The target, an IPExxxVDY family protein: MGMLTTHKISADLYDDSFSLIAIHCDLEDYAITYAINSTCGLYLKRMKKDLHLNENMSFSVFDWDDEMNDVYWTLISNKCEIEEEIPSVGLFENNISRRTDYLVKERKEVDYFLKVDAADETLFSQKINSINQIAKVITAYPLETQNLKSKRNLIF

The starting design, an 87-residue minibinder: SVREERLAFLAQKALAAQTDEQFERVLRKIGELAQVMFPVDGADLYGPVQMKGGKPQLHASLVKGKETVYLIFDEDGNIISEERVHN

The two are predicted to dock like this:
Amino acid sequence: MGMLTTHKISADLYDDSFSLIAIHCDLEDYAITYAINSTCGLYLKRMKKDLHLNENMSFSVFDWDDEMNDVYWTLISNKCEIEEEIPSVGLFENNISRRTDYLVKERKEVDYFLKVDAADETLFSQKINSINQIAKVITAYPLETQNLKSKRNLIF
Amino acid sequence: SVREERLAFLAQKALAAQTDEQFERVLRKIGELAQVMFPVDGADLYGPVQMKGGKPQLHASLVKGKETVYLIFDEDGNIISEERVHN
């Protein structure tokens, strides 16, 4: 243990901490994950736990720590379906309410995000091109994170 | 949660770092994650800290207003100390 480092980390360090790919695709999360793994040579696996933004909002996360290249990959859905039971009076069954919540509300049109945490970003554009070749993917493109109001939700 | 698992993983990665540059990159990621997990104005992280004969640890101070939370992480990424101080 000959390494000594002291740093002061502030909120301004949110910027440029990761690269983000927005993906428009109607596939379910497990299917798009399989397609990305196949096409891009990744090994995304579903994490045992979900990302929780609050008691009612949870998102499944697929990740892979590529130690050889020092890259951490994460795929997450932008959408979360929530089912709530609304109590009814007497002997009647409770009513069911369903709503969609979003990881990034200002970009509701995006279906999935692929996060890339890497020291070297040279592979990033190659992966975007590969994802766009997946037959069921409508489009994939880099998304700037600096002006996203929901950027905090993408830090995990 | 995903964030708790990730924080533990990052702490382990920081303590296993081979270079100062690698250590610094991981510390920055820990700081970013800590700021969303805790309602803080800023975070300072440092380490490895090792007492003679002990195992290396990672230290963090998380500041919100006049309150500071001091955290210590062990080599497995567990939080083994949490102290709150009002300044």

The binder's first helix lies against a largely hydrophobic patch formed by target Met47, Leu51, Val61 and Phe156, and also reaches target Lys49, Tyr72 and several aspartates. Its second helix runs from the target's N-terminal segment to Arg152 and Ile155 near the target's C-terminus, while its first strand lies alongside target Met3, Thr6 and Lys8.

All structures and effects on binding here are computed, not measured. Each design makes one swap in the template, meaning the best design so far, which at first is the starting sequence.

Binder Arg6, in the first helix, rests against target Tyr72 and Phe156 and forms a salt bridge with target Asp117. What does R6S do?

Prediction: The swap is predicted to be strongly deleterious, and the binder can no longer be placed reliably on the target, so arginine stays. Serine probably lacks both the reach to cover the aromatic rings and the charge to pair with the aspartate.

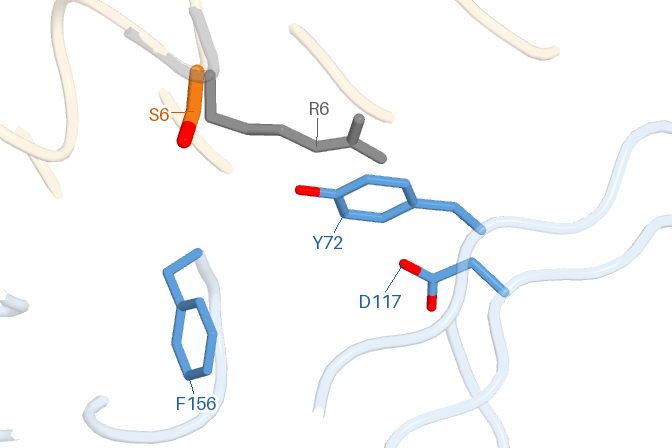
R6S laid onto the template's pose, with the old side chain gray, the new one orange, and target Tyr72, Asp117 and Phe156 blue. In every panel, a dashed line is a polar contact in that particular model; some don't hold up in repeat predictions, and the text doesn't count them.

In the second helix, binder Val36 touches target Arg152 and Ile155. How does V36I fare?

Prediction: This design is predicted to be neutral, so the template stays. Isoleucine keeps the same partners, while binder Val2 loses touch with target Val61. The extra carbon seems to fit without adding anything useful.

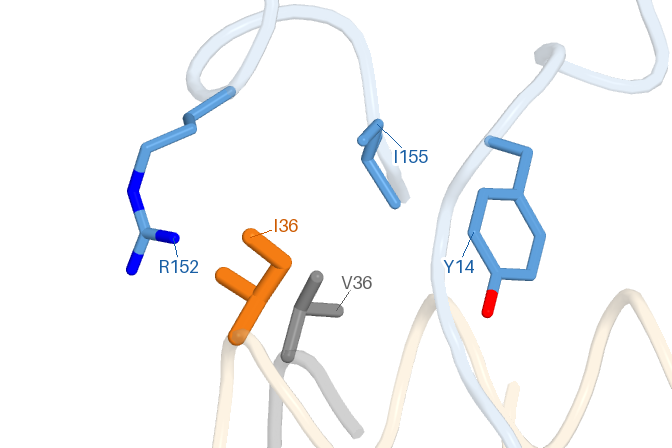
V36I beside target Tyr14, Arg152 and Ile155.

Binder Asp20, early in the second helix, only grazes target Thr5. What comes of D20F?

Prediction: It is predicted to be harmless but no improvement, and aspartate stays. The new ring leans on target His7, a contact perhaps too peripheral to matter.

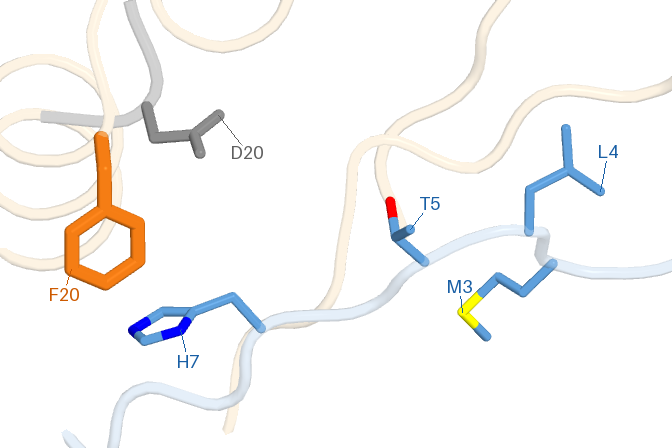
D20F with target Met3, Leu4, Thr5 and His7.

Binder Val2 sits at the start of the first helix, among target Met47, Asp50, Leu51, Val61 and Phe156. What is the effect of V2A?

Prediction: The effect is predicted to be neutral, and valine is retained. Alanine still touches target Met47 and Leu51 but falls short of Val61 and Phe156. Its backbone hydrogen-bonds to that of target Asp50, and binder Glu5 now meets target Met47, which may offset the lost packing.

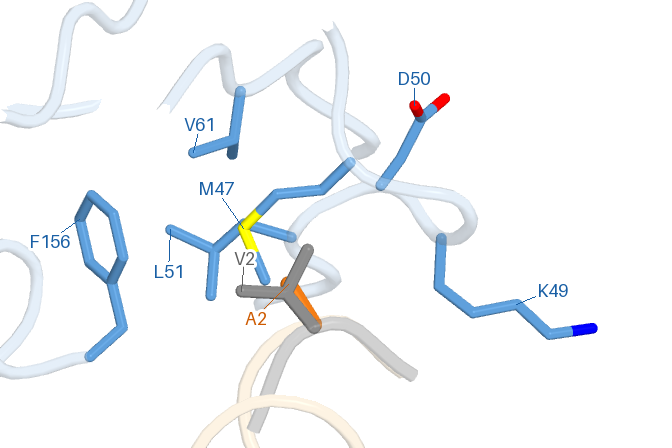
V2A among target Met47, Lys49, Asp50, Leu51, Val61 and Phe156.

Binder Ala17, in the loop between the helices, brushes target Met3. What happens with A17W?

Prediction: The swap is predicted to be very harmful and is dropped. No dependable bound arrangement emerges. Tryptophan may crowd the target's N-terminus or disturb the binder's own turn, but there are no contacts to settle the matter.

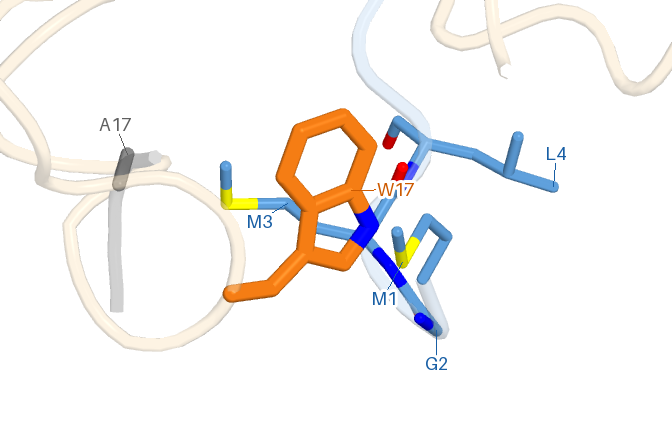
A17W overlaid on the template's pose, near target Met1, Gly2, Met3 and Leu4.

Binder Leu27, in the second helix, lies against target His7. How does L27V compare?

Prediction: It is predicted to be neutral, leaving the template as it is. Valine still reaches the histidine, and binder Gln35 adds packing against target Ala11. A shorter hydrophobic side chain apparently suffices.

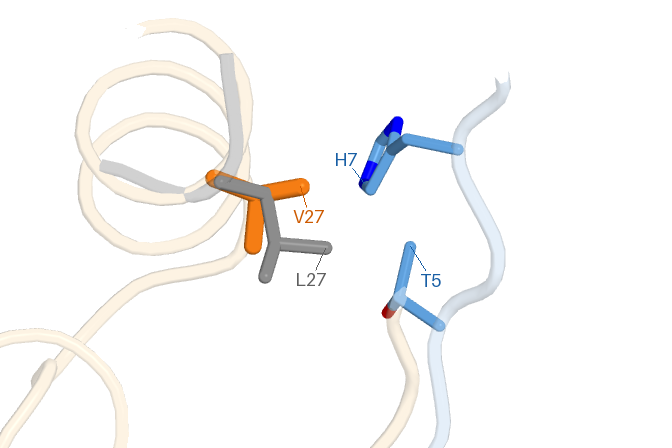
L27V next to target Thr5 and His7.

Further along that helix, binder Leu33 makes only glancing contact with target Ile155 and Phe156. What does L33E do?

Prediction: This swap is predicted to be severely deleterious, leaving the binder's placement uncertain, and it is discarded. Leucine may help hold the binder's helices together beside these hydrophobic target residues, where burying a negative charge would be costly.

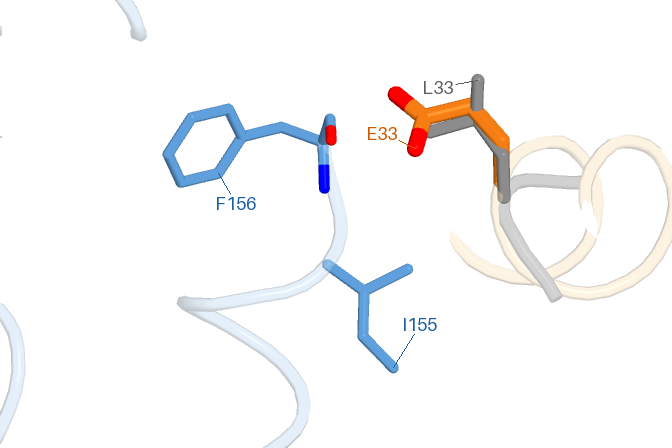
L33E superimposed on the template's pose, with target Ile155 and Phe156.

What about R6M, which replaces the first-helix arginine that touches target Tyr72 and Phe156 and pairs with Asp117?

Prediction: Methionine is predicted to be very harmful and is not adopted, as no trustworthy complex results. It is long and flexible but uncharged, which suggests that length alone cannot stand in for arginine's charged, hydrogen-bonding tip.

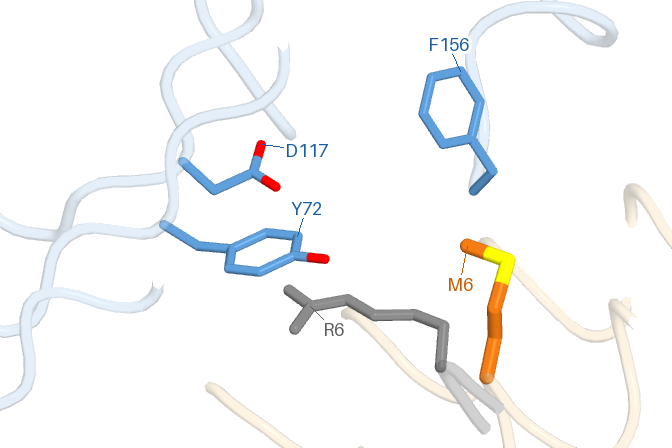
R6M laid onto the template's pose, beside target Tyr72, Asp117 and Phe156.

Binder Val36 nestles against target Arg152 and Ile155 from the second helix. What follows from V36W?

Prediction: The swap is predicted to be deleterious, so valine remains. Tryptophan keeps both partners and makes a backbone hydrogen bond to target Arg152. In the first helix, binder Arg6 gains hydrogen bonds to target Tyr72 and Thr74, but binder Val2 loses target Asp50 and Val61, and binder Arg3 loses target Leu51. Since isoleucine is tolerated, the much bulkier ring may be shifting the binder off the hydrophobic patch.

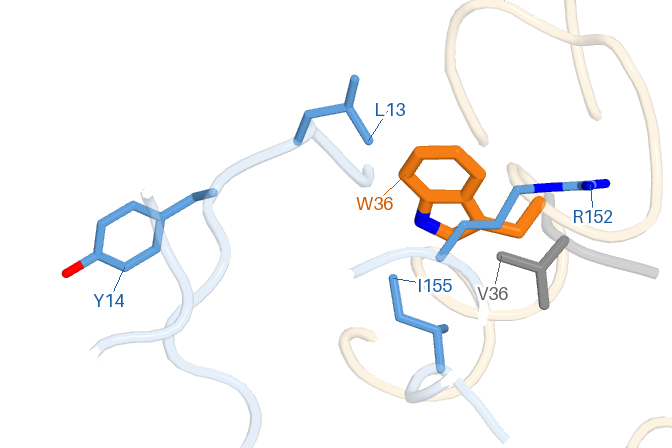
V36W with target Leu13, Tyr14, Arg152 and Ile155.

Binder Ala14, in the first helix, has no consistent contact with the target. How does A14F fare?

Prediction: It is predicted to be neutral and is not kept. Binder Leu27 picks up target Lys8, but the phenylalanine itself finds no lasting partner, which is probably why little changes.

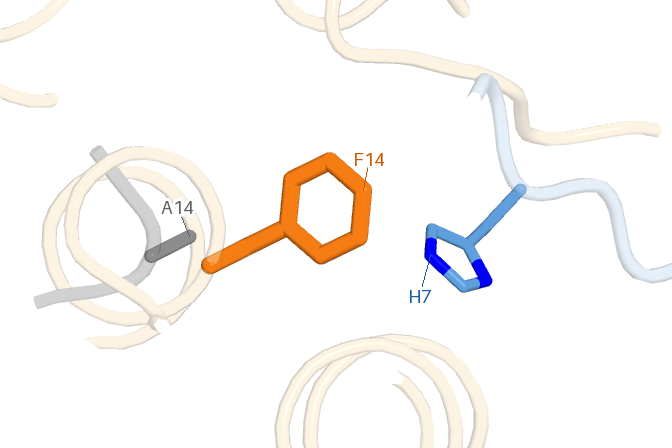
A14F and target His7.

From the first helix, binder Arg6 covers target Tyr72 and Phe156 and bridges to Asp117. What comes of R6I?

Prediction: Isoleucine is predicted to be strongly deleterious, and the template is unchanged. The binder finds no reliable position on the target. Serine, methionine and isoleucine differ in size and shape but all lack a positive charge, so losing the salt bridge to target Asp117 is a plausible common cause.

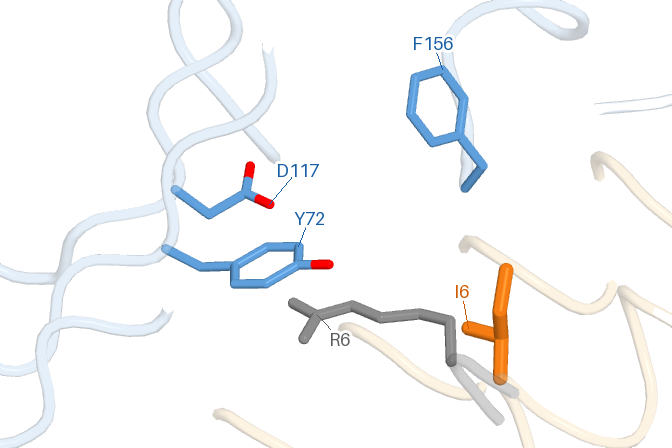
R6I overlaid on the template's pose, with target Tyr72, Asp117 and Phe156.

On the first strand, binder Asp44 lies against target Lys8. What is the effect of D44Q?

Prediction: The swap is predicted to be harmless but brings no gain, so aspartate stays. Glutamine touches target Thr6 as well as Lys8, and a negative charge seems dispensable here in this template.

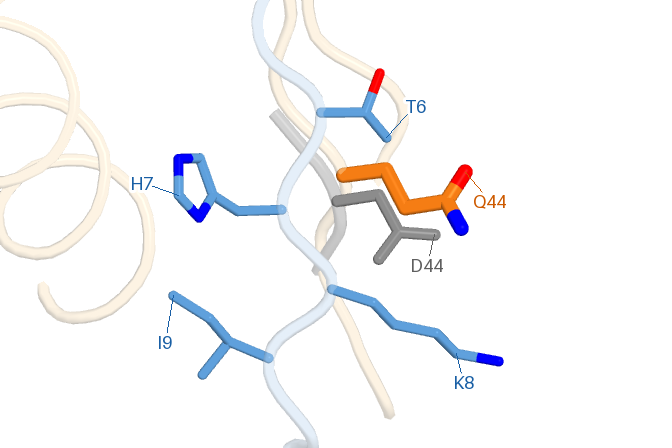
D44Q alongside target Thr6, His7, Lys8 and Ile9.

At the tip of the first helix, binder Val2 meets target Met47, Asp50, Leu51, Val61 and Phe156. What happens with V2L?

Prediction: Leucine is predicted to be beneficial, and this design becomes the template. It keeps all of valine's partners and adds target Lys49, which also forms a salt bridge with binder Glu5. The longer side chain probably fills the patch more fully. Since alanine does about as well as valine, the gain may depend on reach that neither shorter residue has.

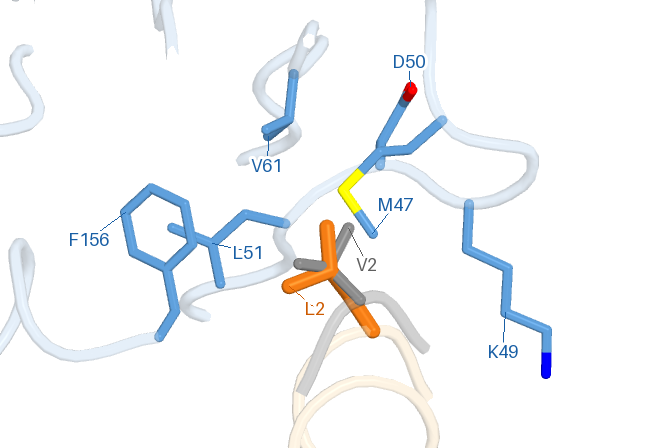
V2L among target Met47, Lys49, Asp50, Leu51, Val61 and Phe156.

In this template, binder Phe23 in the second helix rests on target His7. How does F23Y compare?

Prediction: It is predicted to be neutral, and phenylalanine is kept. Tyrosine touches target Met3 as well as His7, while binder Val36 loses its packing against target Arg152. These small changes may cancel.

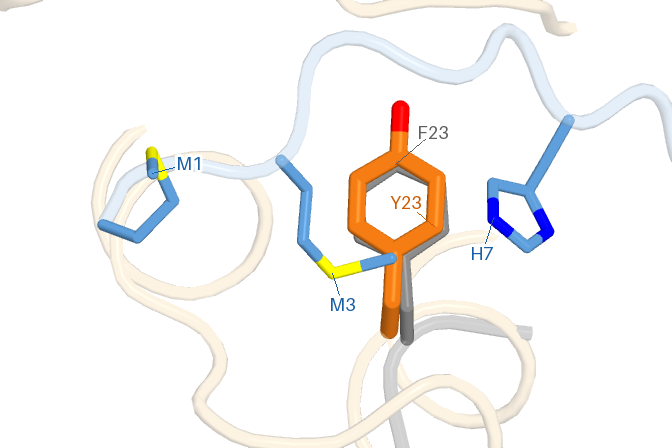
F23Y near target Met1, Met3 and His7.

Binder Asp41, in the loop after the second helix, has no regular partner on the target. What does D41K do?

Prediction: Reversing the charge is predicted to be harmless but no better, and the swap is not carried forward. Lysine likewise finds no stable partner, which probably explains the result, although binder Glu24 gains a hydrogen bond to target His7.

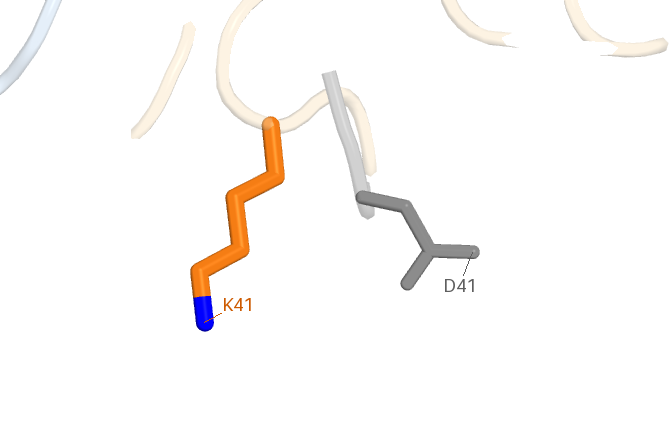
D41K, with no target residue close enough to be drawn.

In the same loop, binder Pro39 makes no lasting contact with the target. How does P39D fare?

Prediction: The swap is predicted to be helpful and joins V2L in the template. Aspartate forms a salt bridge with target Arg152, the likeliest source of the gain, since proline offers that positive charge no partner. Elsewhere, binder Leu33 settles against target Phe156, binder Glu24 hydrogen-bonds to target His7, and the backbone of binder Pro48 does so to target Thr6.

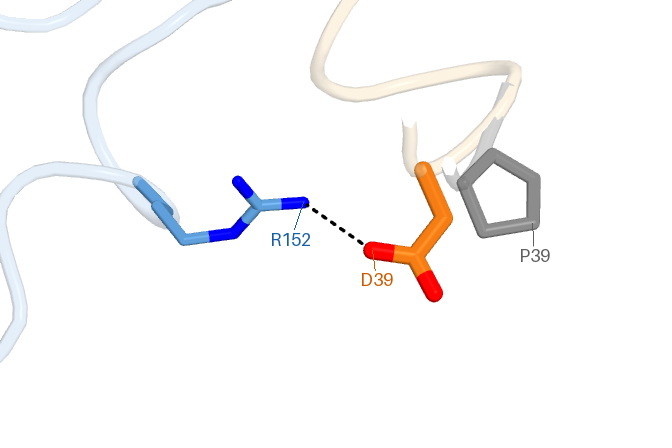
P39D and target Arg152.

Binder Pro48, on the first strand, now makes that backbone hydrogen bond to target Thr6. What follows from P48R?

Prediction: Arginine is predicted to be beneficial and enters the template, although it only skims target Met3, Leu4, Thr5 and Thr6. Binder Ala17, Asp20 and Arg28 gain packing against target Met3, Gly2 and Leu13 respectively, while binder Asp20, Lys29 and Gln35 lose hydrogen bonds. Its own contacts do not explain the gain. Removing proline may free the strand to lie more comfortably along the target's N-terminal segment.

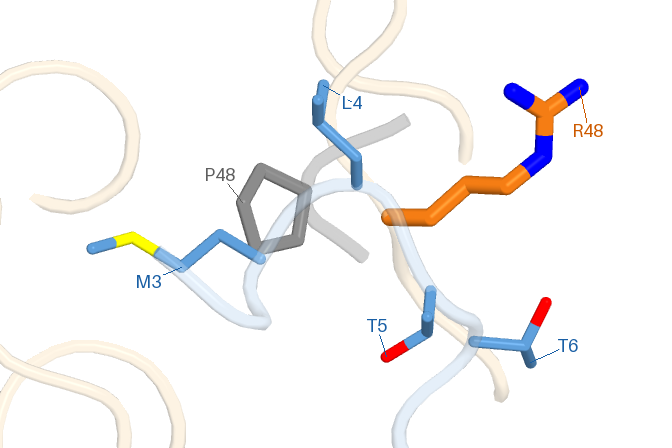
P48R beside target Met3, Leu4, Thr5 and Thr6.

Binder Arg28, midway along the second helix, leans on target Ile9 and Leu13. What is the effect of R28F?

Prediction: This design is predicted to be neutral, so arginine remains. The ring keeps both partners and adds target Tyr14 and Ser17. However, binder Lys29 trades its salt bridge with target Asp117 for one with Asp70, and binder Glu32 comes close to the like-charged target Asp117. That repulsion may offset the extra packing.

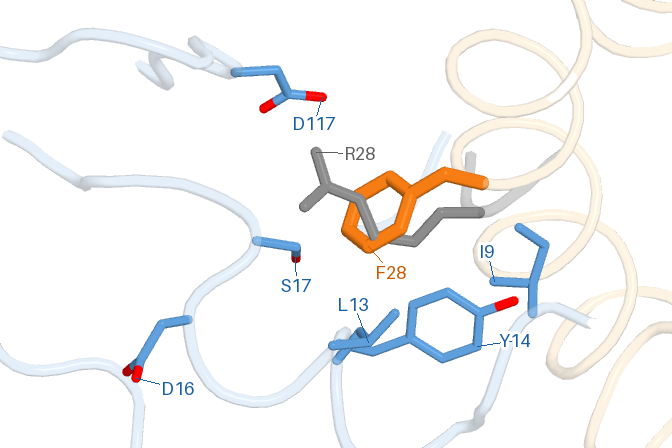
R28F with target Ile9, Leu13, Tyr14, Asp16, Ser17 and Asp117.

The best design overall carries V2L, P39D and P48R: SLREERLAFLAQKALAAQTDEQFERVLRKIGELAQVMFDVDGADLYGRVQMKGGKPQLHASLVKGKETVYLIFDEDGNIISEERVHN

It is predicted to be far better than the starting design, and its interface is modelled with confidence.

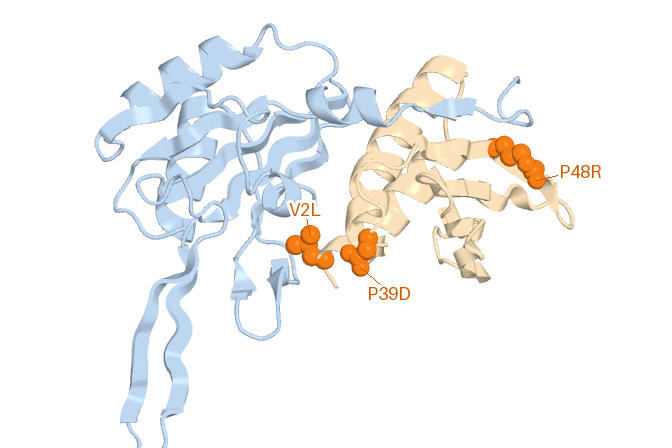
The whole final complex, with the target pale blue, the binder pale orange, and the side chains from V2L, P39D and P48R as orange spheres.

What does this target want from a binder?

In the first helix, the predictions favor leucine at binder position 2, filling the patch around target Met47, Leu51, Val61 and Phe156, and arginine at position 6. That arginine's charge may be what matters, though it is varied only in the starting design, and in the final complex it keeps just its contact with target Tyr72. Near the target's C-terminus, they favor a hydrophobic leucine at binder position 33, a modest branched side chain such as valine or isoleucine at 36, and aspartate at 39 to pair with target Arg152. On the first strand, whose backbone pairs with target Met3, His7 and Ile9 in the final complex, they prefer arginine to proline at binder position 48.

The swaps tried at binder positions 14, 20, 23, 27, 28, 41 and 44 make little predicted difference, even where they add contacts. The predictions weigh against an uncharged residue at position 6, a negative charge at 33, and a side chain as bulky as tryptophan at 17 or 36.